The binder, an antibody Fv, covered a largely helical surface of a HIRAN domain-containing protein from Gammaproteobacteria. Aromatic and polar side chains lined this surface, with a lysine-bearing loop on one flank and an acidic loop on the other. All structures and binding effects described here were computed, and none were measured.

Target sequence: MLLQESPLAGYQYHRAPGIWQFLQIGETLRLRREPANRYDRNAISVWFKNEHLGYVPRSENRTLAQMMDRGELLEGRIVRLLEDDNPWRRIRFSVFLST

Starting design: VH: QVQLQQSGAELVKPGASVKLSCKASGYTFTGYIMYWVKQRPGQGLEWIGEIYPFYGKTNFNEKFKSKATLTVDKSSSTAYMQLSSLTSEDSAVYYCTRRGRTDYWGQGTLVTVSA VL: DIQMTQSPASLSVSVGETVTITCRASENIDNFLAWYQQKQGKSPQLLVYAASRLADGVPSRFSGSGSGTQYSLKINSLQSEDFGSYYCQHAYEYPYTFGGGTKLEIK

Predicted structure:
């Protein structure tokens, strides 16, 4: 079940620039809850295989974090890739309930 | 158009240092990691290391960690590689490359170490 | 370090033939694999990324396949412009090693 679509936060701070050629529309993304994150208690990191790409945006992560804390299994999927000067516009992904 | 323009050929003496440049244009320089590759005449490719221009953070093949120093100048969109304590084994073509769906490679810089 | 064992080291073939080049990783690289073509005197050029995806502008006679530790590049109906050297490279973990190369020559 589709829950939301978000831009990837933090593209420029993590591994996406180093693995850009391996990212494709339709690829599965793993979501990892970070309840101990000192900057955001609702933090959800976004991963392609074992590479940390960035985060679900802080402004859009509260409901997803609560669902994950209840034990709901969420996954992401790349829906847009742009070679854009604005890092917020480079990757968009959808979040699904993965039953 | 994306372009990586490398500096010209170098003829240098053993024990010296050389600094190679790679000027990028046509894309957001800080949005991609820049890689450096060595190719000795008639031989294959060796990955030297990488630099992330946004932070200047580097990762190296351990073989080259004491040989190569990678830096960037964000204001000129230029990546640099300094090779130190040159020997004849450092004689090679050195490439800069930006990885992507379409890779972009510099034209290569020939370094010749000769007494 | 992950070793990339590429074979054959060289191959002499005629135009119109089909060739397969293989690359074996010493560990699982999870499709973090690229194939490059290098013509004599030129920079390498990306042919295949993510094990099986053709780079833009690469002819459909090229194809990549494989998973885990075993990967292949296939060239159907070889053309005269396809002669040169071919390299695989993984990007699974540092260092990003290349295969030893395959020199493709006209018979």
């Amino acid at each position: 079940m589709l829950l939301q679509e978000s831009p990837l936060a933090g593209y420029q701070y993590h591994r996406a620039p180093g693995i850009w050629q391996f990212l494709q529309i339709g690829e599965t993304l793993r979501l990892r809850r970070e309840p101990a994150n000192r900057y955001d208690r609702n933090a959800i990191s976004v991963w392609f295989k074992n590479e940390h790409l960035g985060y679900v945006p802080r402004s859009e992560n509260r409901t997803l974090a609560q669902m994950m804390d209840r034990g709901e299994l969420l996954e992401g999927r790349i829906v847009r890739l742009l070679e854009d000067d604005n890092p917020w516009r480079r990757i968009r992904f959808s979040v699904f309930l993965s039953t | 158009q994306v372009q990586l323009q490398q500096s010209g050929a170098e003829l240098v003496k053993p024990g010296a240092s050389v600094k190679l440049s790679c000027k990028a244009s046509g894309y957001t320089f800080t949005g991609y990691i820049m890689y450096w590759v060595k190719q000795r005449p008639g031989q294959g490719l060796e990955w030297i290391g990488e630099i992330y221009p946004f932070y200047g953070k580097t990762n190296f093949n351990e073989k080259f960690k004491s040989k190569a120093t990678l830096t960037v100048d964000k204001s000129s969109s230029t990546a640099y590689m300094q090779l130190s304590s040159l020997t004849s084994e450092d004689s090679a073509v050195y490439y800069c490359t930006r990885r992507g769906r379409t890779d972009y490679w510099g034209q290569g810089t020939l370094v010749t170490v000769s007494a | 370090d992950i070793q990339m064992t590429q074979s054959p080291a060289s191959l002499s073939v005629s135009v119109g033939e089909t060739v397969t080049i293989t690359c074996r990783a010493s560990e699982n690289i999870d499709n973090f694999l690229a194939w490059y073509q290098q013509k004599q005197g030129k920079s390498p050029q990306l042919l295949v990324y993510a094990a099986s995806r053709l780079a833009d502008g690469v002819p459909s006679r090229f194809s990549g396949s494989g998973s885990g530790t075993q990967y292949s590049l296939k060239i159907n109906s070889l053309q005269s412009e396809d002669f040169g050297s071919y390299y695989c490279q993984h990007a699974y973990e540092y260092p990003y090693t290349f295969g030893g190369g395959t020199k493709l020559e006209i018979k």

Binder residues carry H: or L: for the heavy or light chain, and unprefixed residues belong to the target. Numbering is sequential along each chain rather than following an antibody scheme.

## Mutant 1: light CDR3

L:Y94T lowered predicted affinity relative to the starting design. L:Tyr94 had hydrogen-bonded to Arg15, and with threonine the complex could not be modelled reliably. The shorter side chain probably could not carry its hydroxyl far enough.

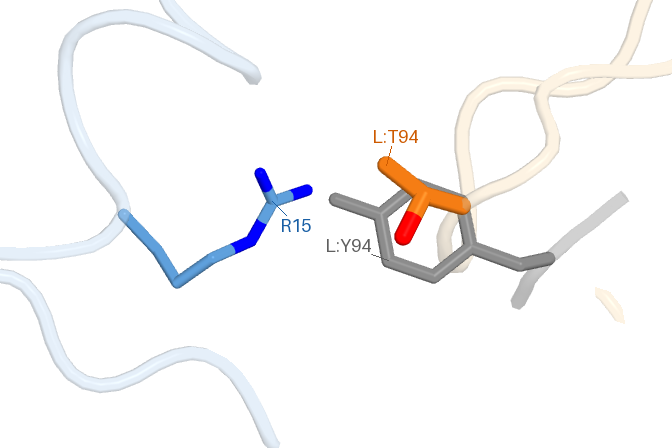
L:Y94T beside Arg15, with the old side chain gray, the new one orange and target residues blue. Here and below, any dashes link polar atoms that lie close in one sampled model; only those that persist from model to model count as bonds in the text.

## Mutant 2: light CDR1

In the L:F32Y mutant, predicted binding was weaker than in the starting design. L:Phe32 had nestled against Ile19, Phe22, Phe48 and Lys49. The mutant's placement was uncertain, but an added hydroxyl may have suited this mostly hydrophobic patch poorly.

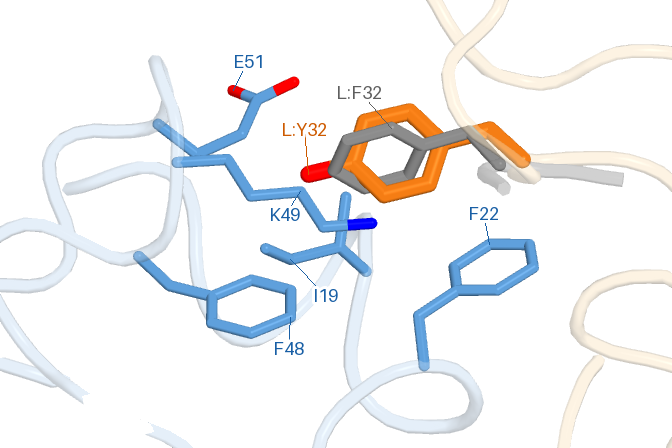
L:F32Y with Ile19, Phe22, Phe48 and Lys49.

## Mutant 3: heavy CDR1

H:G31L was predicted to bind far better and became the working design. H:Gly31 had made a backbone hydrogen bond to Tyr11. Leucine instead rested against Asp85, while H:Arg101 gained packing on Trp20 and Gln21. Filling space beside the acidic loop apparently outweighed the lost bond.

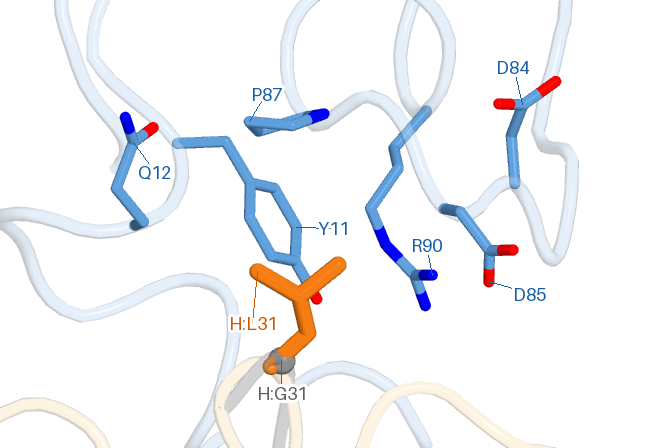
H:G31L with Tyr11, Asp85 and Pro87.

## Mutant 4: light CDR3

L:Y94M brought predicted binding down from the working design. Methionine only grazed Arg15, and H:Arg101 lost its packing on Trp20 and Gln21. Together with the threonine result, this suggested that Arg15 needed both tyrosine's reach and its hydroxyl.

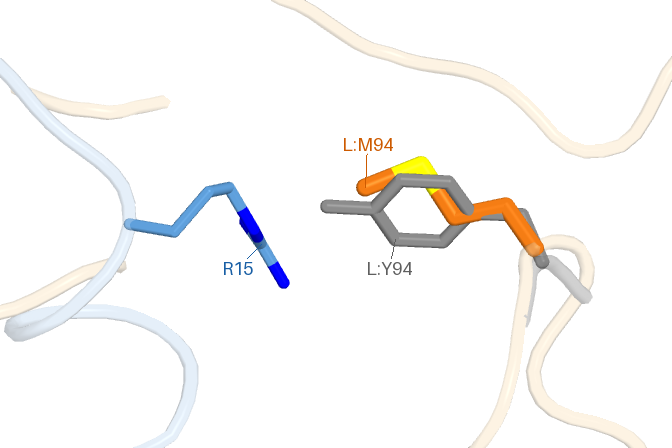
L:Y94M beside Arg15.

## Mutant 5: heavy CDR1 and light CDR3

With H:Y32L + L:A91Y, the modelled interaction was severely undermined. H:Leu32 touched Trp20 but lacked tyrosine's hydrogen bonds to Glu83 and Arg90. L:Tyr91 lay against Phe22, as alanine had. H:Leu31 gained a backbone bond to Tyr11, but H:Asp103 lost its bond to Gln21 and L:Asp30 its backbone bond to Lys49. Either change could have unsettled the fit.

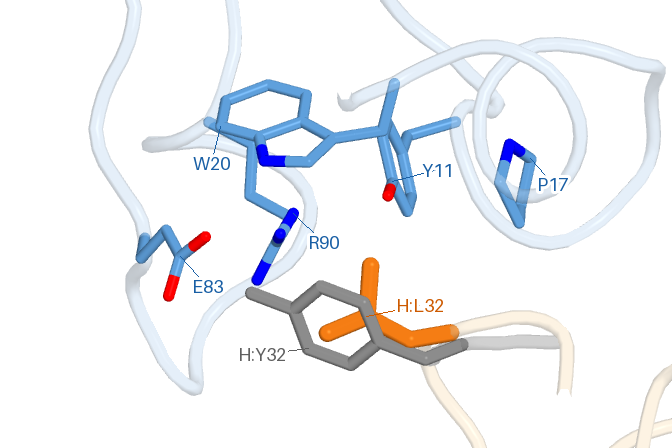
H:Y32L with Trp20, Glu83 and Arg90.

## Mutant 6: heavy CDR1 and CDR3

H:Y32W + H:R101K was expected to bind more tightly than the working design and replaced it. Tryptophan exchanged tyrosine's hydrogen bonds for broad packing on Trp20, Glu83 and Arg90. Lysine kept arginine's packing on Trp20 and Gln21 and bonded to the Leu23 backbone.

Nearby, H:Leu31 reached Pro87, H:Ile33 met Pro17, and H:Tyr35 bonded to the Gly18 backbone. The heavy chain seemed better seated, though neither change could be credited alone.

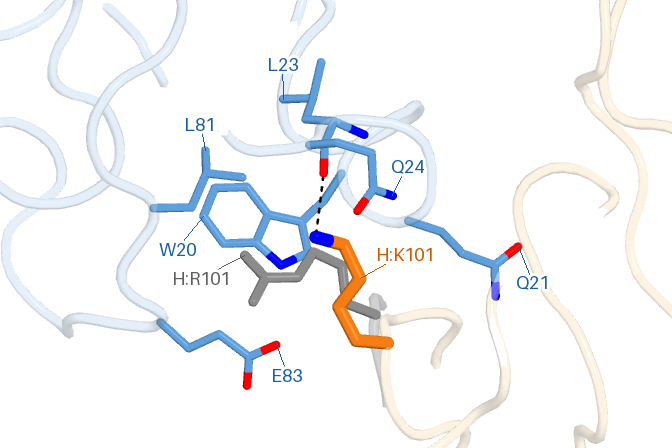
H:R101K with Trp20, Gln21 and Leu23.

## Mutant 7: heavy CDR1

H:L31D + H:W32Y sharply decreased predicted affinity. Leucine had covered Asp85 and Pro87, and tryptophan Trp20, Glu83 and Arg90. No dependable arrangement emerged for their replacements. A carboxylate beside the acidic loop was plausibly repelled, although the smaller ring may also have contributed.

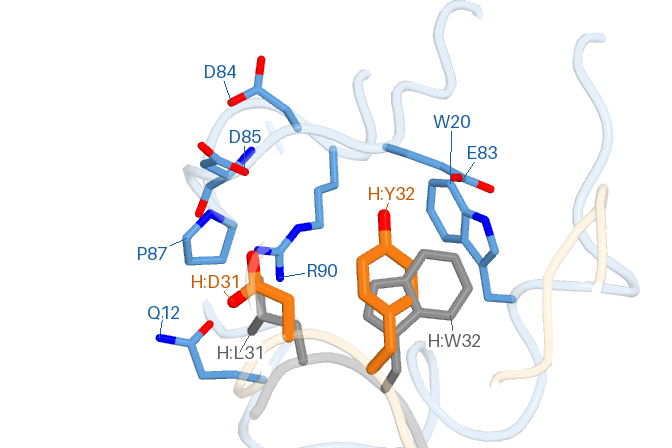
H:L31D + H:W32Y with Trp20, Glu83, Asp85, Pro87 and Arg90.

## Mutant 8: heavy CDR2 and CDR3

In the H:Y55F + H:K101F mutant, computed binding was far weaker, and the binder's position was unresolved. H:Tyr55 had leaned on Tyr13, and H:Lys101 had bonded to the Leu23 backbone. Phenylalanine's side chain cannot donate such a bond, which offered one possible explanation.

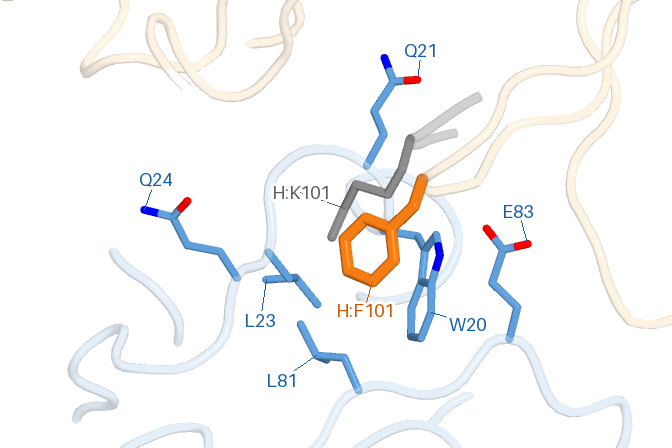
H:K101F with Trp20, Gln21 and Leu23.

## Mutant 9: heavy CDR1 and CDR3

H:I33Y + H:R99K was predicted to bind better and became the working design. Tyrosine preserved isoleucine's packing on Pro17 and Gly18 and added a hydrogen bond to Arg15. H:Lys99 only brushed Gln21, where arginine had packed, and L:Ala50 gained contact with Phe22. The Arg15 bond was an attractive explanation, but the changes were never separated.

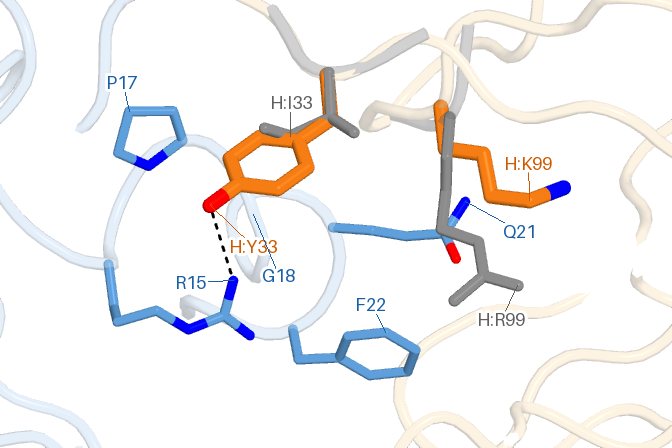
H:I33Y + H:R99K with Arg15, Pro17, Gly18 and Gln21.

## Mutant 10: heavy CDR2 and light CDR1

H:Y52V + L:D30L sent predicted binding down. Valine lost tyrosine's packing on Gln12 and Pro17 and its bond to the Gln12 backbone. L:Leu30 kept the packing and backbone bond with Lys49 but could not form aspartate's salt bridge. Gains elsewhere, including a salt bridge from H:Glu50 to Arg15, apparently did not compensate.

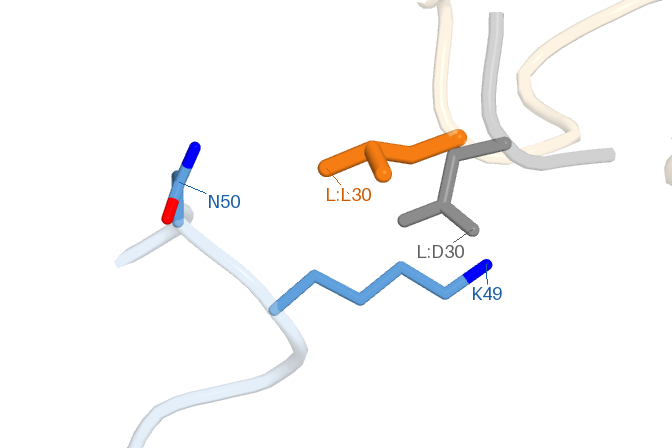
L:D30L with Lys49 and Asn50.

## Mutant 11: heavy CDR1 and light CDR3

H:Y35E + L:Y92F left the modelled interaction about as strong, and the working design stayed. Neither new residue held a steady target contact. H:Tyr35's bond to the Gly18 backbone disappeared, as did L:Ala50's packing on Phe22, while L:Tyr92 had only skimmed Asn50. These contacts seemed dispensable here.

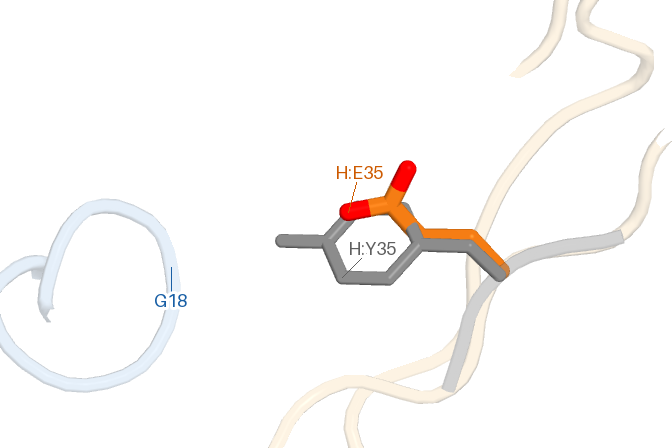
H:Y35E beside Gly18.

## Mutant 12: heavy and light CDR1

H:T28R + L:F32I was expected to bind about as tightly as the working design and was not retained. Where threonine had hydrogen-bonded to Asp85, arginine added packing and bonds involving the backbone. Isoleucine kept Phe22 and Lys49 but let go of Ile19 and Phe48. A gain may have offset a loss, or both changes may have mattered little.

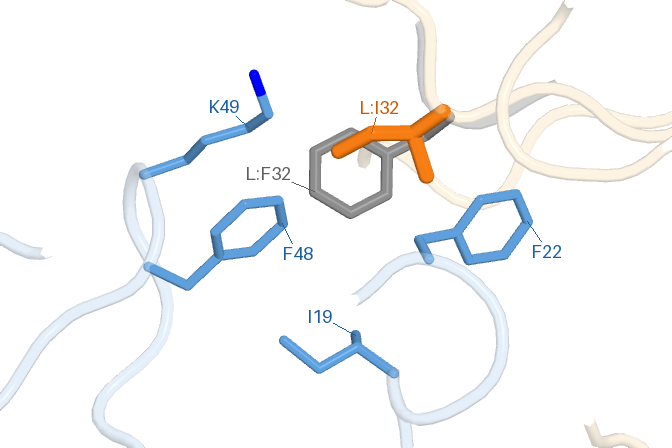
L:F32I with Ile19, Phe22, Phe48 and Lys49.

## Mutant 13: heavy CDR3

H:G100R greatly reduced predicted affinity. Arginine kept glycine's backbone bond to Gln21 and even formed a salt bridge with Glu83. However, H:Leu31 traded Asp85 for Arg90, and H:Tyr55 lost a bond to the Tyr13 backbone. The contacts did not explain so large a drop, though the loop may have needed glycine's small size or flexibility.

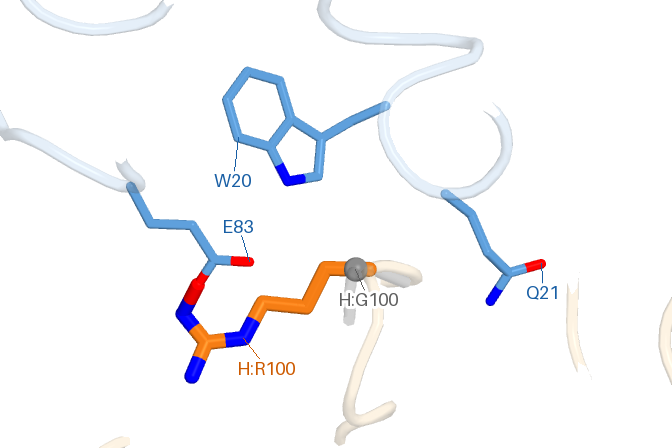
H:G100R with Trp20, Gln21 and Glu83.

## Mutant 14: heavy CDR1 and CDR3

In the H:W32Y + H:K101L mutant, predicted binding was much weaker. Tyrosine bonded to Arg90 but gave up tryptophan's broad packing. In the working design, H:Lys101 had donated hydrogen bonds to the backbone of Trp20, Gln21 and Leu23, where a helix ends. Leucine packed there and made a backbone bond to Glu83, but could not cap those carbonyls. H:Tyr35 also lost Gly18. Either change may have been costly.

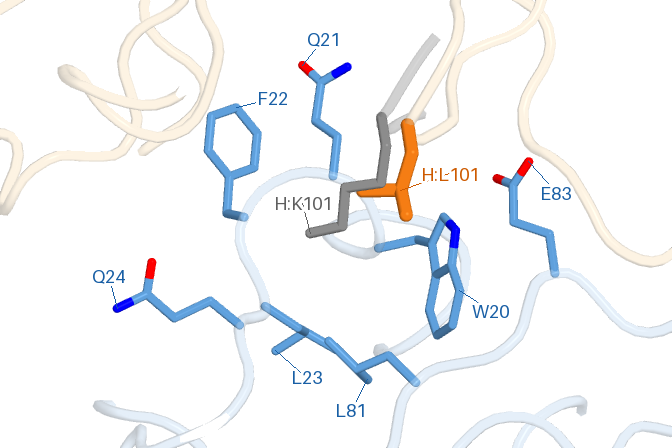
H:K101L with Trp20, Gln21, Leu23 and Glu83.

## Mutant 15: heavy and light CDR1

H:L31A + L:D30W was predicted to bind far worse. Alanine gave up Asp85 and Pro87 for the backbone bond to Tyr11 seen with glycine, and neighbouring H:Trp32 lost Arg90. L:Trp30 stayed against Lys49 without the salt bridge. The result fitted a need for bulk at H:31, negative charge at L:30, or both.

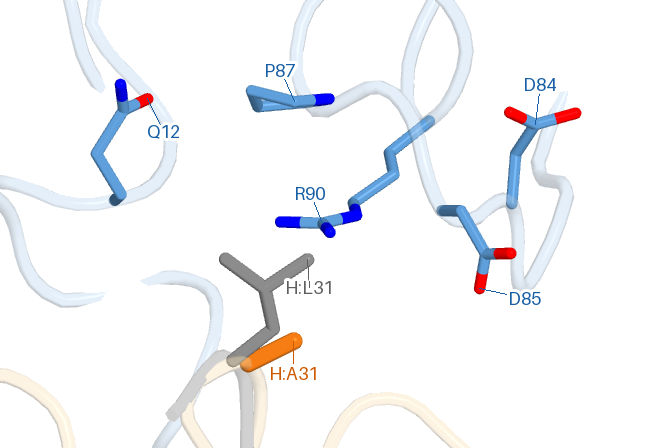
H:L31A with Asp85, Pro87 and Arg90.

## Mutant 16: heavy CDR2 and CDR3

H:Y55N + H:K101R left predicted binding roughly flat, so the working design stayed. Asparagine lost tyrosine's hold on Tyr13. Arginine kept the bond to the Leu23 backbone and engaged Glu83 in place of Trp20 and Gln21. This suggested that H:Tyr55 was replaceable and that either basic residue could serve at H:101.

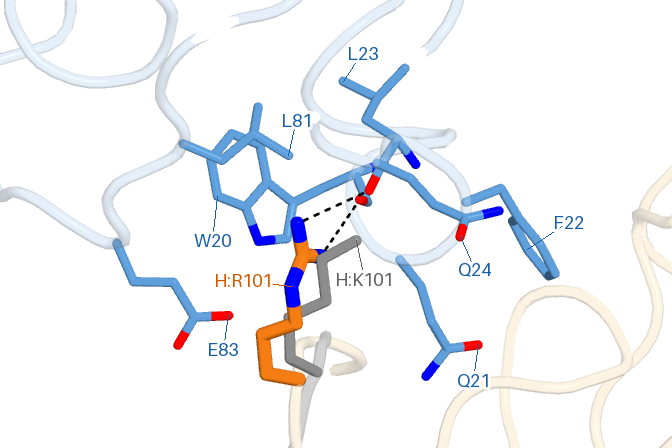
H:K101R with Trp20, Gln21, Leu23 and Glu83.

## Mutant 17: heavy CDR3 and light CDR1

With H:D103R + L:N31K, the computed interaction was badly weakened. Arginine scarcely reached Gln21, to which aspartate had hydrogen-bonded, and H:Gly100 lost its bond there too. L:31 remained peripheral, but L:Asp30 lost its backbone bond to Lys49. Disruption around Gln21 seemed a likely cause, although added positive charge near Lys49 could also have hurt.

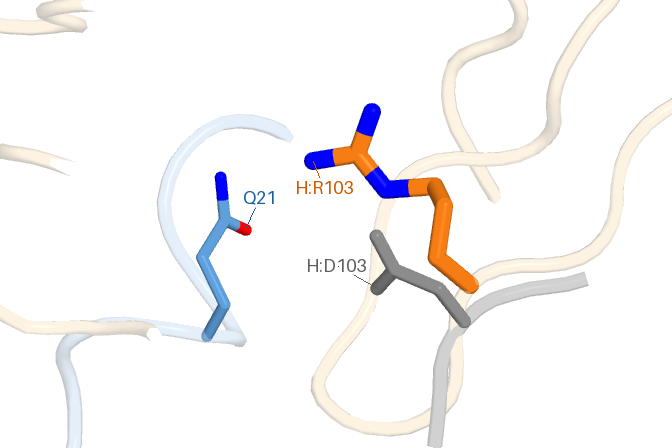
H:D103R beside Gln21.

## What the target favored

Mutant 9 was the best design overall, carrying H:G31L + H:Y32W + H:I33Y + H:R99K + H:R101K. Its interface was modelled with confidence, and it was predicted to bind far better than the start.

Final design: VH: QVQLQQSGAELVKPGASVKLSCKASGYTFTLWYMYWVKQRPGQGLEWIGEIYPFYGKTNFNEKFKSKATLTVDKSSSTAYMQLSSLTSEDSAVYYCTRKGKTDYWGQGTLVTVSA VL: DIQMTQSPASLSVSVGETVTITCRASENIDNFLAWYQQKQGKSPQLLVYAASRLADGVPSRFSGSGSGTQYSLKINSLQSEDFGSYYCQHAYEYPYTFGGGTKLEIK

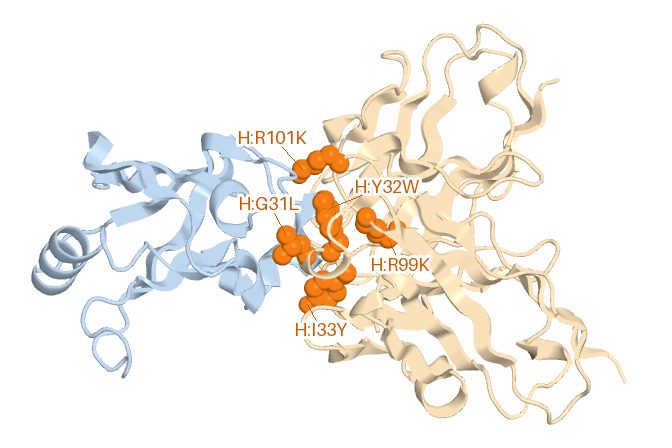
The final complex, with the target pale blue, the binder pale orange and side chains differing from the start as orange spheres.

The predictions favored a bulky nonpolar side chain at H:31 against Asp85 and Pro87, and a broad aromatic at H:32 across Trp20, Glu83 and Arg90. Arg15 was best served by tyrosine at L:94, with H:Tyr33 and L:Tyr96 also bonding to it. Around Gln21, they favored glycine at H:100, lysine or arginine at H:101, and aspartate at H:103.

Phe22 and its neighbours suited a nonpolar residue at L:32, Lys49 an acid at L:30, and Gln12 and Pro17 a tyrosine at H:52. Except at H:31, H:100, L:32 and L:94, these preferences rested on paired changes or contacts alone. H:28, H:35, H:55 and L:92 appeared more tolerant.

The clearest changes to avoid were threonine or methionine at L:94, tyrosine at L:32, and arginine at H:100, despite its salt bridge. More tentatively, the predictions argued against small or acidic residues at H:31, hydrophobic ones at H:101, and charge reversal at H:103.